The target is a DUF4351 domain-containing protein from Nostocaceae.

Target sequence: MTTIILYKFSTLSREEIEAMLGLISEEPRAIREAREQEARSLILRQLNRRVGTIDDELQRQIQALSLEQVEALGEALLDFAAIADLEAWLQT

Starting nanobody, numbered sequentially along the chain: EVQLVESGGGLVQPGGSLRLSCVGSGRVLSNTGVGWYRQAPGQEPEFLARINALGGIKYADSVKGRFTISRDLAKSTVYLQMDYLKPEDTAVYYCNAYLYGISGFAWGQGTQVTVSS

The two are predicted to dock like this:
């Protein structure tokens, strides 16, 4: 049995991402929508740092995700190391 | 360390049903793609079904309509419901899960399904 040591790099912890997304749920609709856009922008920046440049098609797929799916992506990206991980997360 | 364990195999008569389970350590099965495969003796492995992280599902044509994949996030378990089983379904059934970070898969050890009178 082979033990694999995984190294993670993150500019934000899981708790920090979860707190930011949780805060937007208590605000008026207009402010919530703006903060949801900020959360998606942050997720895209974190993805770029973890997996490199994301082409336009992948960016469109990410922009089309529901907030719940963006939250799931935010948790999964903590383990990403390559663009193939993002592609696998998005594909059937 | 990621470990997957298949269970639920056994002997069943033609036309019968079985539900296979794939259980993973930690939360590995809750936010990744999970697939089911089978291999009969002397044959190449065959893809059966996959559920991706977003809940999208794909079936091989050979089992579409008879097999159903599902996931229970609370139990970190993926199921394969197999209905209308035929002798041709006799094989060892395996699950796998995509592993982020190393861009690879974890595999279980398999569970035997035998469809015979």
């Amino acid at each position: 049995m082979t033990t694999i040591i995984l190294y993670k790099f993150s500019t934000l912890s899981r708790e920090e991402i979860e707190a930011m997304l949780g805060l937007i749920s208590e605000e008026p609709r207009a402010i919530r929508e703006a903060r949801e856009q900020e959360a998606r922008s942050l997720i895209l920046r974190q993805l770029n740092r973890r997996v490199g440049t994301i082409d336009d098609e992948l960016q469109r797929q990410i922009q089309a995700l529901s907030l719940e799916q963006v939250e799931a992506l935010g948790e999964a990206l903590l383990d990403f190391a390559a663009i193939a991980d993002l592609e696998a997360w998005l594909q059937t | 360390e990621v470990q997957l364990v298949e269970s639920g195999g056994g002997l069943v008569q033609p036309g019968g049903s079985l539900r296979l389970s794939c259980v993973g350590s930690g939360r590995v099965l809750s936010n990744t793609g999970v697939g089911w495969y089978r291999q009969a003796p002397g044959q190449e492995p065959e893809f059966l079904a996959r559920i991706n992280a977003l809940g999208g599902i794909k079936y091989a044509d050979s089992v579409k309509g008879r097999f159903t994949i599902s996931r229970d996030l609370a139990k970190s378990t993926v199921y394969l419901q197999m209905d209308y089983l035929k002798p041709e379904d006799t094989a060892v059934y395996y699950c796998n899960a995509y592993l982020y970070g190393i861009s690879g898969f974890a595999w279980g050890q398999g569970t035997q399904v035998t469809v015979s009178s």

The structures and binding changes described here were predicted by computation, and none was observed in an experiment.

## Variant 1: A53G/L99I

A53G/L99I was predicted to be harmful relative to the starting design. Ala53, in the binder's CDR2, had packed against target Trp89, while Leu99 in CDR3 only grazed target Asp85. The variant could not be placed confidently on the target. Glycine removes a methyl group and loosens the backbone, which may have weakened the fit against Trp89, but the isoleucine could also have been responsible.

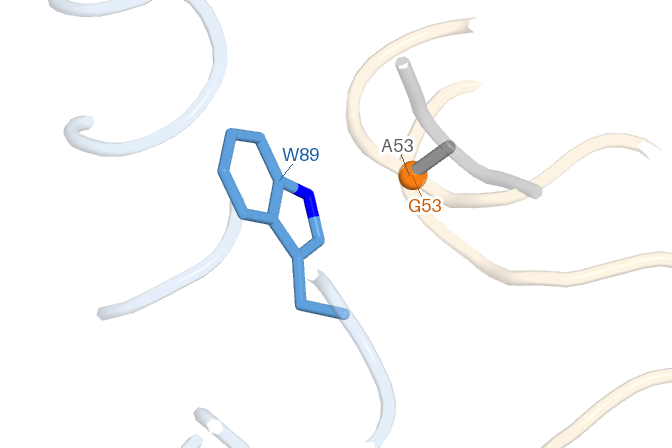
A53G beside target Trp89, with the old side chain in gray, the new one in orange and target residues in blue. In every panel, a dashed line is a polar contact in that particular model; the text goes by what most predictions agree on, which may be fewer bonds.

## Variant 2: A53M

With A53M alone, the design came out behind in the prediction. Alanine's contact with target Trp89 gave way to an uncertain binding mode. Methionine is also nonpolar but much longer, so the space beside the indole ring may suit only a small group. The starting design remained the running best.

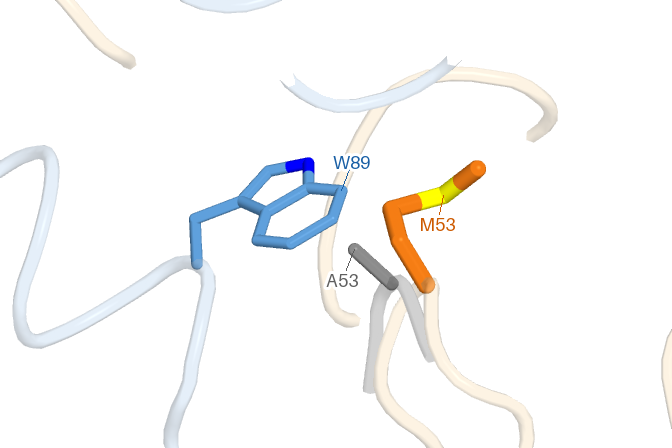
A53M and target Trp89.

## Variant 3: L54P

The modelled interface improved with L54P. Leu54 in CDR2 had packed against target Gln69 and Trp89. Proline kept that packing and added a hydrogen bond from its backbone to Gln69. Elsewhere, binder Asn31 settled against target Ala72 and binder Asn52 bonded to the backbone of target Leu90, although the bond from binder Ser103 to target Asp85 was lost.

Proline restricts the backbone, and it may have held CDR2 in a shape that seated the neighboring residues better. L54P was carried forward.

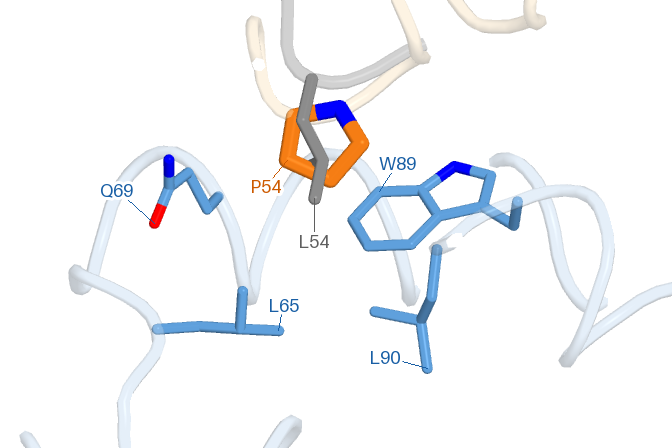
L54P among target Leu65, Gln69, Trp89 and Leu90.

## Variant 4: R50L/S103R

Predicted affinity was lower for R50L/S103R than for the running best. Arg50 in CDR2 had lain against target Thr92 and hydrogen-bonded to its backbone. Leucine, whose side chain cannot make such a bond, packed against target Gln91 instead. In CDR3, Ser103 had only brushed target Ala84 and Asp85, and arginine there packed against Ala84. The lost bond may have mattered, but neither change was tested alone.

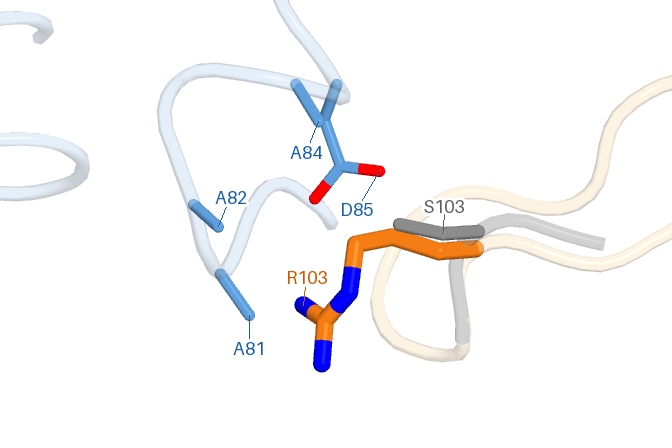
S103R near target Ala81, Ala82, Ala84 and Asp85.

## Variant 5: R50H/L99Q

R50H/L99Q was predicted to be harmless, though it brought no gain. The shorter His50 gave up arginine's hydrogen bond and made only slight contact with target Gln91 and Thr92. Gln99 skimmed target Asp85 as leucine had, and binder Asn52 gained a bond to the backbone of Gln91. The Arg50 bond therefore seemed dispensable, at least with this possible compensation. Neither change was kept.

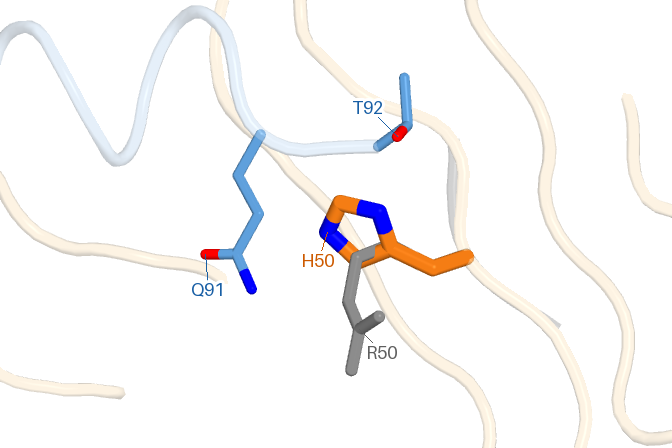
R50H beside target Gln91 and Thr92.

## Variant 6: G33L

G33L was computed to be favorable. Gly33 in CDR1 had made no lasting contact with the target, whereas leucine packed against target Gln91. Binder Asn52 also gained a hydrogen bond to the Gln91 backbone.

Glutamine has a nonpolar stem below its amide, and leucine probably filled an empty space alongside it. The new running best carried G33L and L54P.

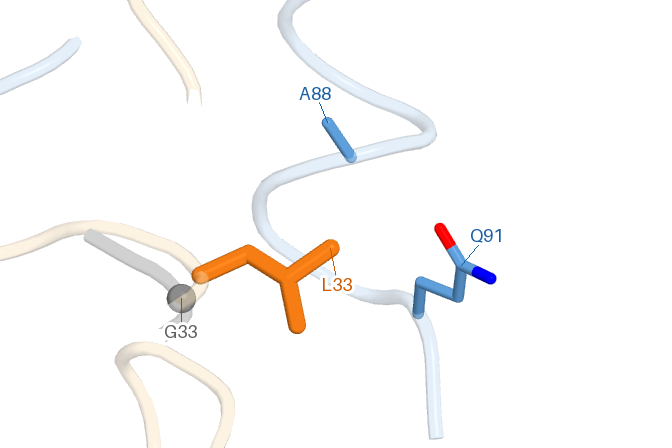
G33L with target Ala88 and Gln91.

## Variant 7: L99F/Y100D

The modelled interface deteriorated sharply with L99F/Y100D. Leu99 had been peripheral, but Tyr100 in CDR3 had spread across target Ala76, Asp79, Phe80, Asp85 and Trp89. No reliable complex emerged for the variant. Aspartate removes the aromatic surface and brings a negative charge near the target's aspartates, a plausible cause, although the bulkier Phe99 may have contributed.

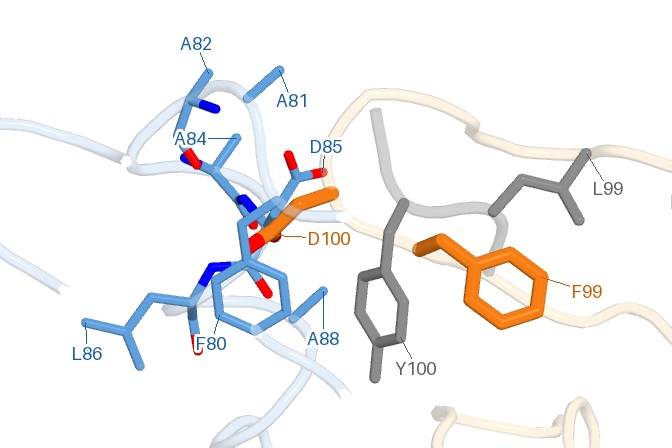
L99F/Y100D laid onto the earlier design's pose, with target Phe80, Ala81, Ala82, Ala84, Asp85, Leu86 and Ala88.

## Variant 8: K58T

K58T left predicted affinity about the same. Lys58 in CDR2 had rested against target Thr92, which the shorter threonine hardly reached. This contact at the very end of the target chain apparently contributed little. The running best kept its lysine.

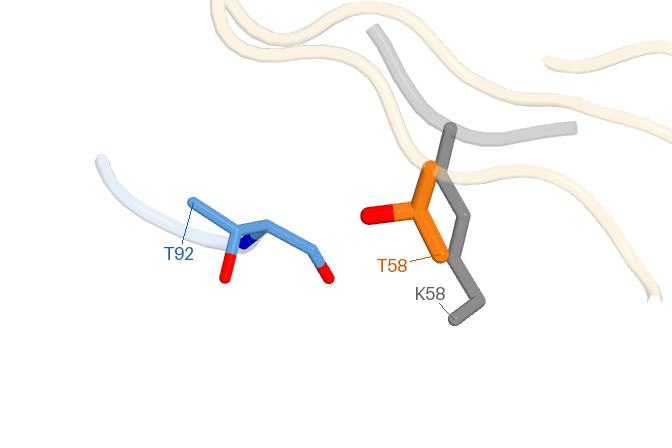
K58T next to target Thr92.

## Variant 9: N31D/L99P

N31D/L99P came out far behind in the prediction. Asn31 in CDR1 had packed against target Ala72 and hydrogen-bonded to its backbone and to target Trp89, while Leu99 had only a glancing contact with target Asp85. The variant had no dependable docked position.

Aspartate lacks the amide group that lets asparagine donate to a backbone carbonyl, and it adds negative charge against an acidic surface. Proline could equally have distorted CDR3 just before Tyr100, so the cause remained unresolved.

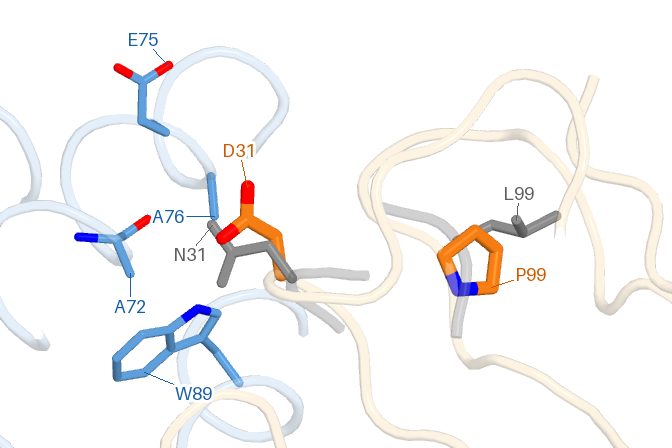
N31D/L99P laid onto the earlier design's pose, with target Ala72, Glu75, Ala76 and Trp89.

## Variant 10: G101K

G101K was computed to be roughly neutral. The backbone of Gly101 in CDR3 had hydrogen-bonded to the backbone of target Asp79 and to target Asp85. Lysine made no persistent contact, despite its charge. Binder Ser103 regained its bond to Asp85, while binder Tyr100 lost its packing against target Trp89. The loop seemed to exchange one arrangement for a comparable one, and the change was not kept.

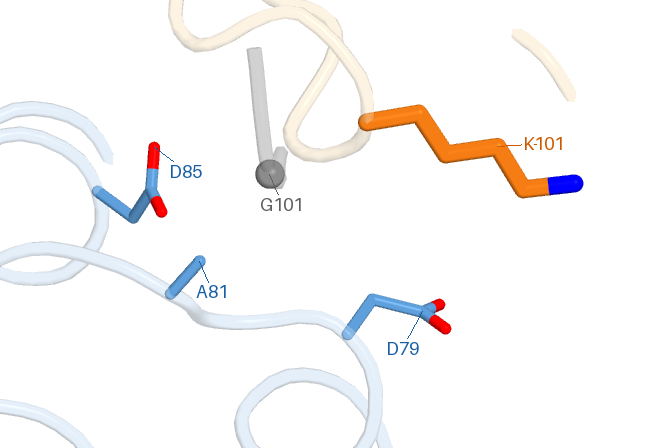
G101K near target Asp79, Ala81 and Asp85.

## Variant 11: Y100M

Y100M was predicted to be harmful. Methionine retained tyrosine's packing against target Phe80, Asp85 and Trp89 and reached Ala88, but it left Ala76 and Asp79. Binder Tyr98 gained a bond to the Asp85 backbone, while binder Asn31 lost its packing and hydrogen bond with target Ala72.

A flexible nonpolar chain thus covered only part of the tyrosine's patch. The broad ring may also have helped keep CDR1 seated against the target.

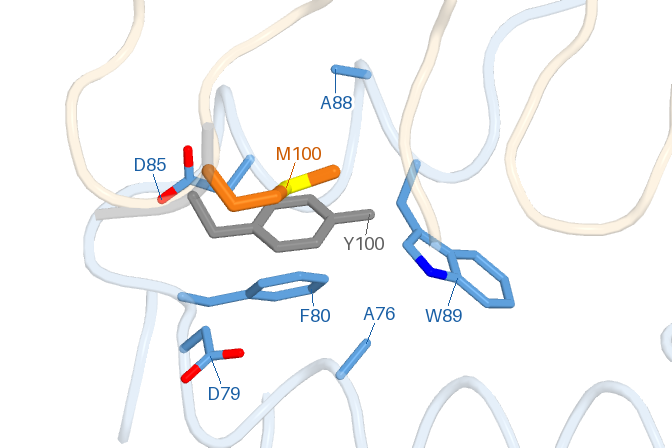
Y100M among target Ala76, Asp79, Phe80, Asp85, Ala88 and Trp89.

## Variant 12: A53F/P54Q

A53F/P54Q was computed to be strongly unfavorable. Ala53 and Pro54 had both packed against target Trp89, with Pro54 also packing against and bonding to target Gln69. The variant's placement was uncertain. Phenylalanine may have crowded the site, as suspected for methionine, and glutamine removed proline's backbone restraint. Their separate effects could not be told apart.

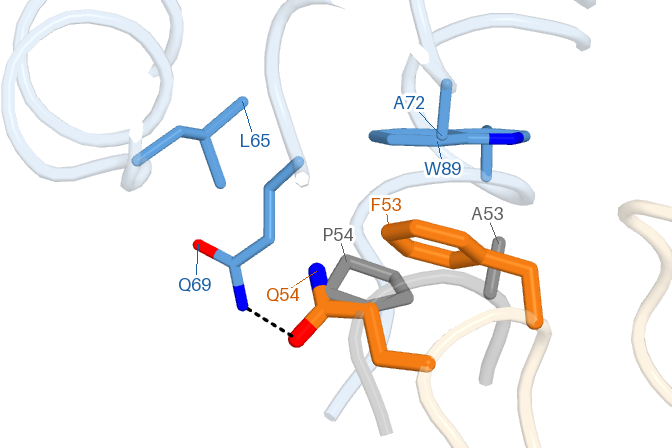
A53F/P54Q with target Leu65, Gln69, Ala72 and Trp89.

## Variant 13: G56N/G101R

Predicted affinity was higher with G56N/G101R. Gly56 in CDR2 had no stable contact, and asparagine there only just reached target Thr92. Arg101 gave up glycine's backbone bonds to target Asp79 and Asp85 without forming a steady contact of its own. As with Lys101, binder Ser103 bonded to Asp85 and binder Tyr100 came off target Trp89.

These contacts did not explain the gain. Arginine might be drawn to the acidic surface from a distance, but lysine had brought the same charge without benefit, and Asn56 was never tested alone. Both changes joined G33L and L54P in the running best.

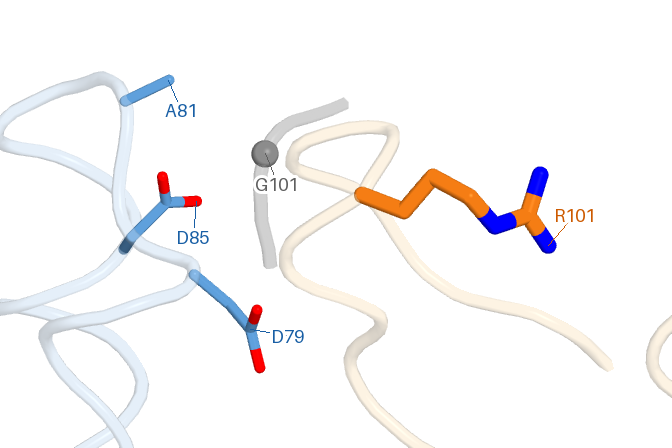
G101R near target Asp79, Ala81 and Asp85.

## Variant 14: P54L

P54L, which restored the original residue, came out far behind the running best in the prediction. Leucine still packed against target Gln69 and Trp89 and also reached Leu65, but the backbone bond to Gln69 disappeared. Binder Asn31 lost its packing on target Ala72 and its hydrogen bonds to Ala72 and Trp89. This supported the idea that proline helped position the binder, including CDR1, and that extra packing could not replace it.

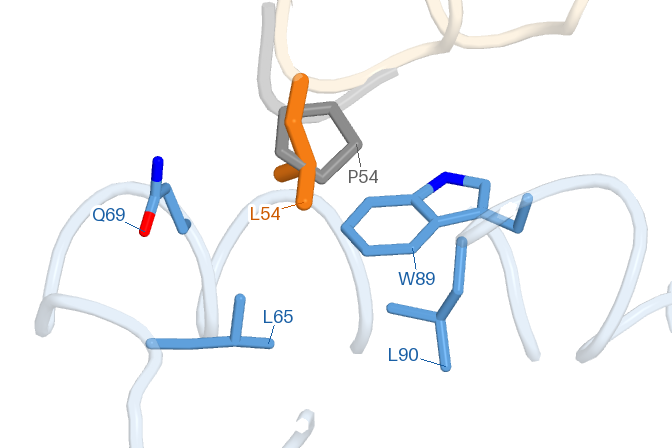
P54L among target Leu65, Gln69, Trp89 and Leu90.

## Variant 15: Y98S

With Y98S, the modelled interface deteriorated greatly. Tyr98 in CDR3 had hydrogen-bonded to target Asp85 and packed against Asp85 and Ala88. The serine variant yielded no trustworthy binding mode. Serine keeps a hydroxyl, but it probably lacked both the reach to deliver it and the ring surface to cover this helix.

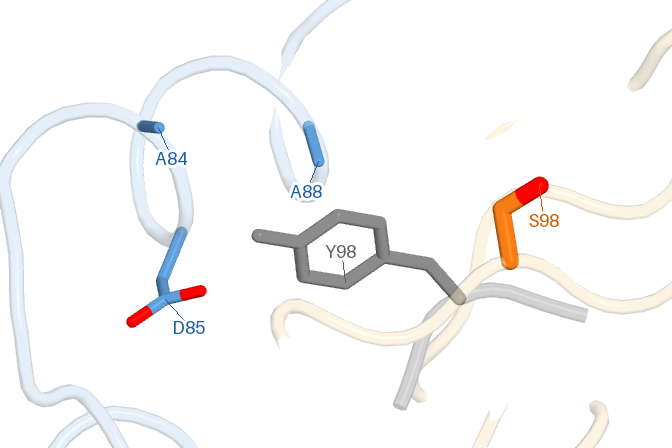
Y98S beside target Ala84, Asp85 and Ala88.

## Variant 16: L33T/N52V

L33T/N52V was predicted to be very harmful. Leu33 and Asn52 had both packed against target Gln91, and Asn52 had hydrogen-bonded to the backbone of target Leu90 and Gln91. The variant could not be positioned with confidence. Threonine is shorter than leucine, and valine has no polar side-chain group, so either or both may have loosened the hold on the target's C-terminal end.

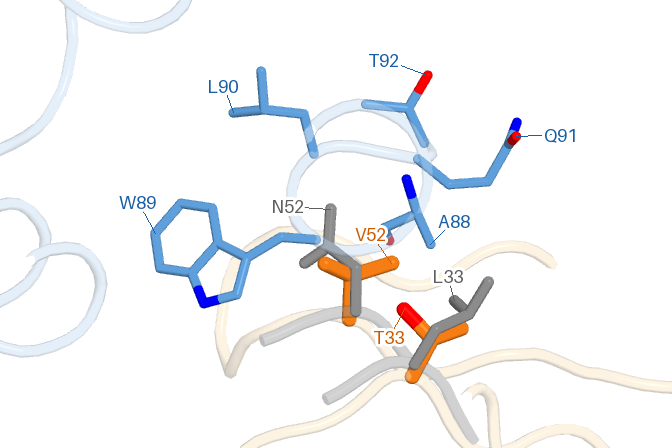
L33T/N52V laid onto the earlier design's pose, with target Ala88, Trp89, Leu90, Gln91 and Thr92.

## Variant 17: P54N

Predicted affinity was much lower with P54N. Proline's packing against target Gln69 and Trp89 and its backbone bond to Gln69 gave way to an unresolved complex. Asparagine is compact, but it is polar and leaves the backbone flexible. Together with the leucine results, this suggested that the position favored proline's rigid ring.

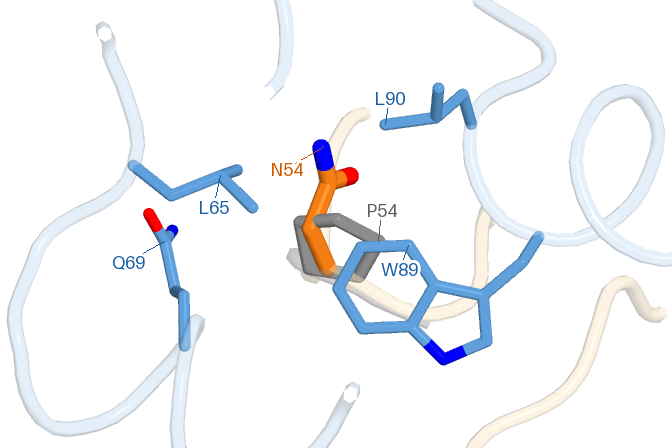
P54N with target Leu65, Gln69, Trp89 and Leu90.

## The resulting design

The best design overall was variant 13, carrying G33L/L54P/G56N/G101R. It came out far ahead of the starting nanobody in the prediction, with moderate confidence in its modelled interface.

Final sequence: EVQLVESGGGLVQPGGSLRLSCVGSGRVLSNTLVGWYRQAPGQEPEFLARINAPGNIKYADSVKGRFTISRDLAKSTVYLQMDYLKPEDTAVYYCNAYLYRISGFAWGQGTQVTVSS

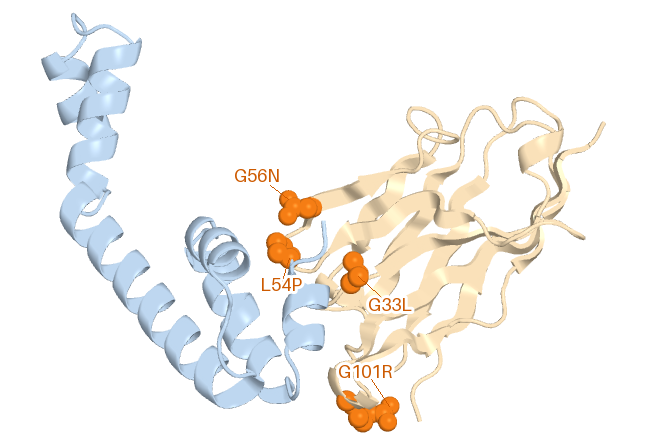
The whole final complex, with the target in pale blue, the binder in pale orange and the side chains that differ from the start as orange spheres.

## What the target wants from a binder

The predictions favored a binder that covered the target's C-terminal region, from Gln69 to Thr92. Against target Trp89 and Gln69, they favored a small alanine at binder position 53 and a rigid proline at 54. In CDR3, they favored aromatic side chains, with Tyr98 bonding to target Asp85 and covering Ala88, and Tyr100 lying across Ala76, Asp79, Phe80 and Asp85.

Leucine at binder position 33 supplied useful packing against target Gln91. Binder Asn31 and Asn52 offered neutral amides to the target backbone at Ala72 and at Leu90 and Gln91, although each was replaced only alongside another change. Asn56 and Arg101 were favored as a pair, for unclear reasons. Binder positions 50, 58, 99 and 101 tolerated some substitution without predicted gain.

The predictions argued against enlarging residue 53, replacing Pro54 or removing either tyrosine ring. Less directly, they also argued against placing aspartate at binder position 31 or 100, facing this acidic surface.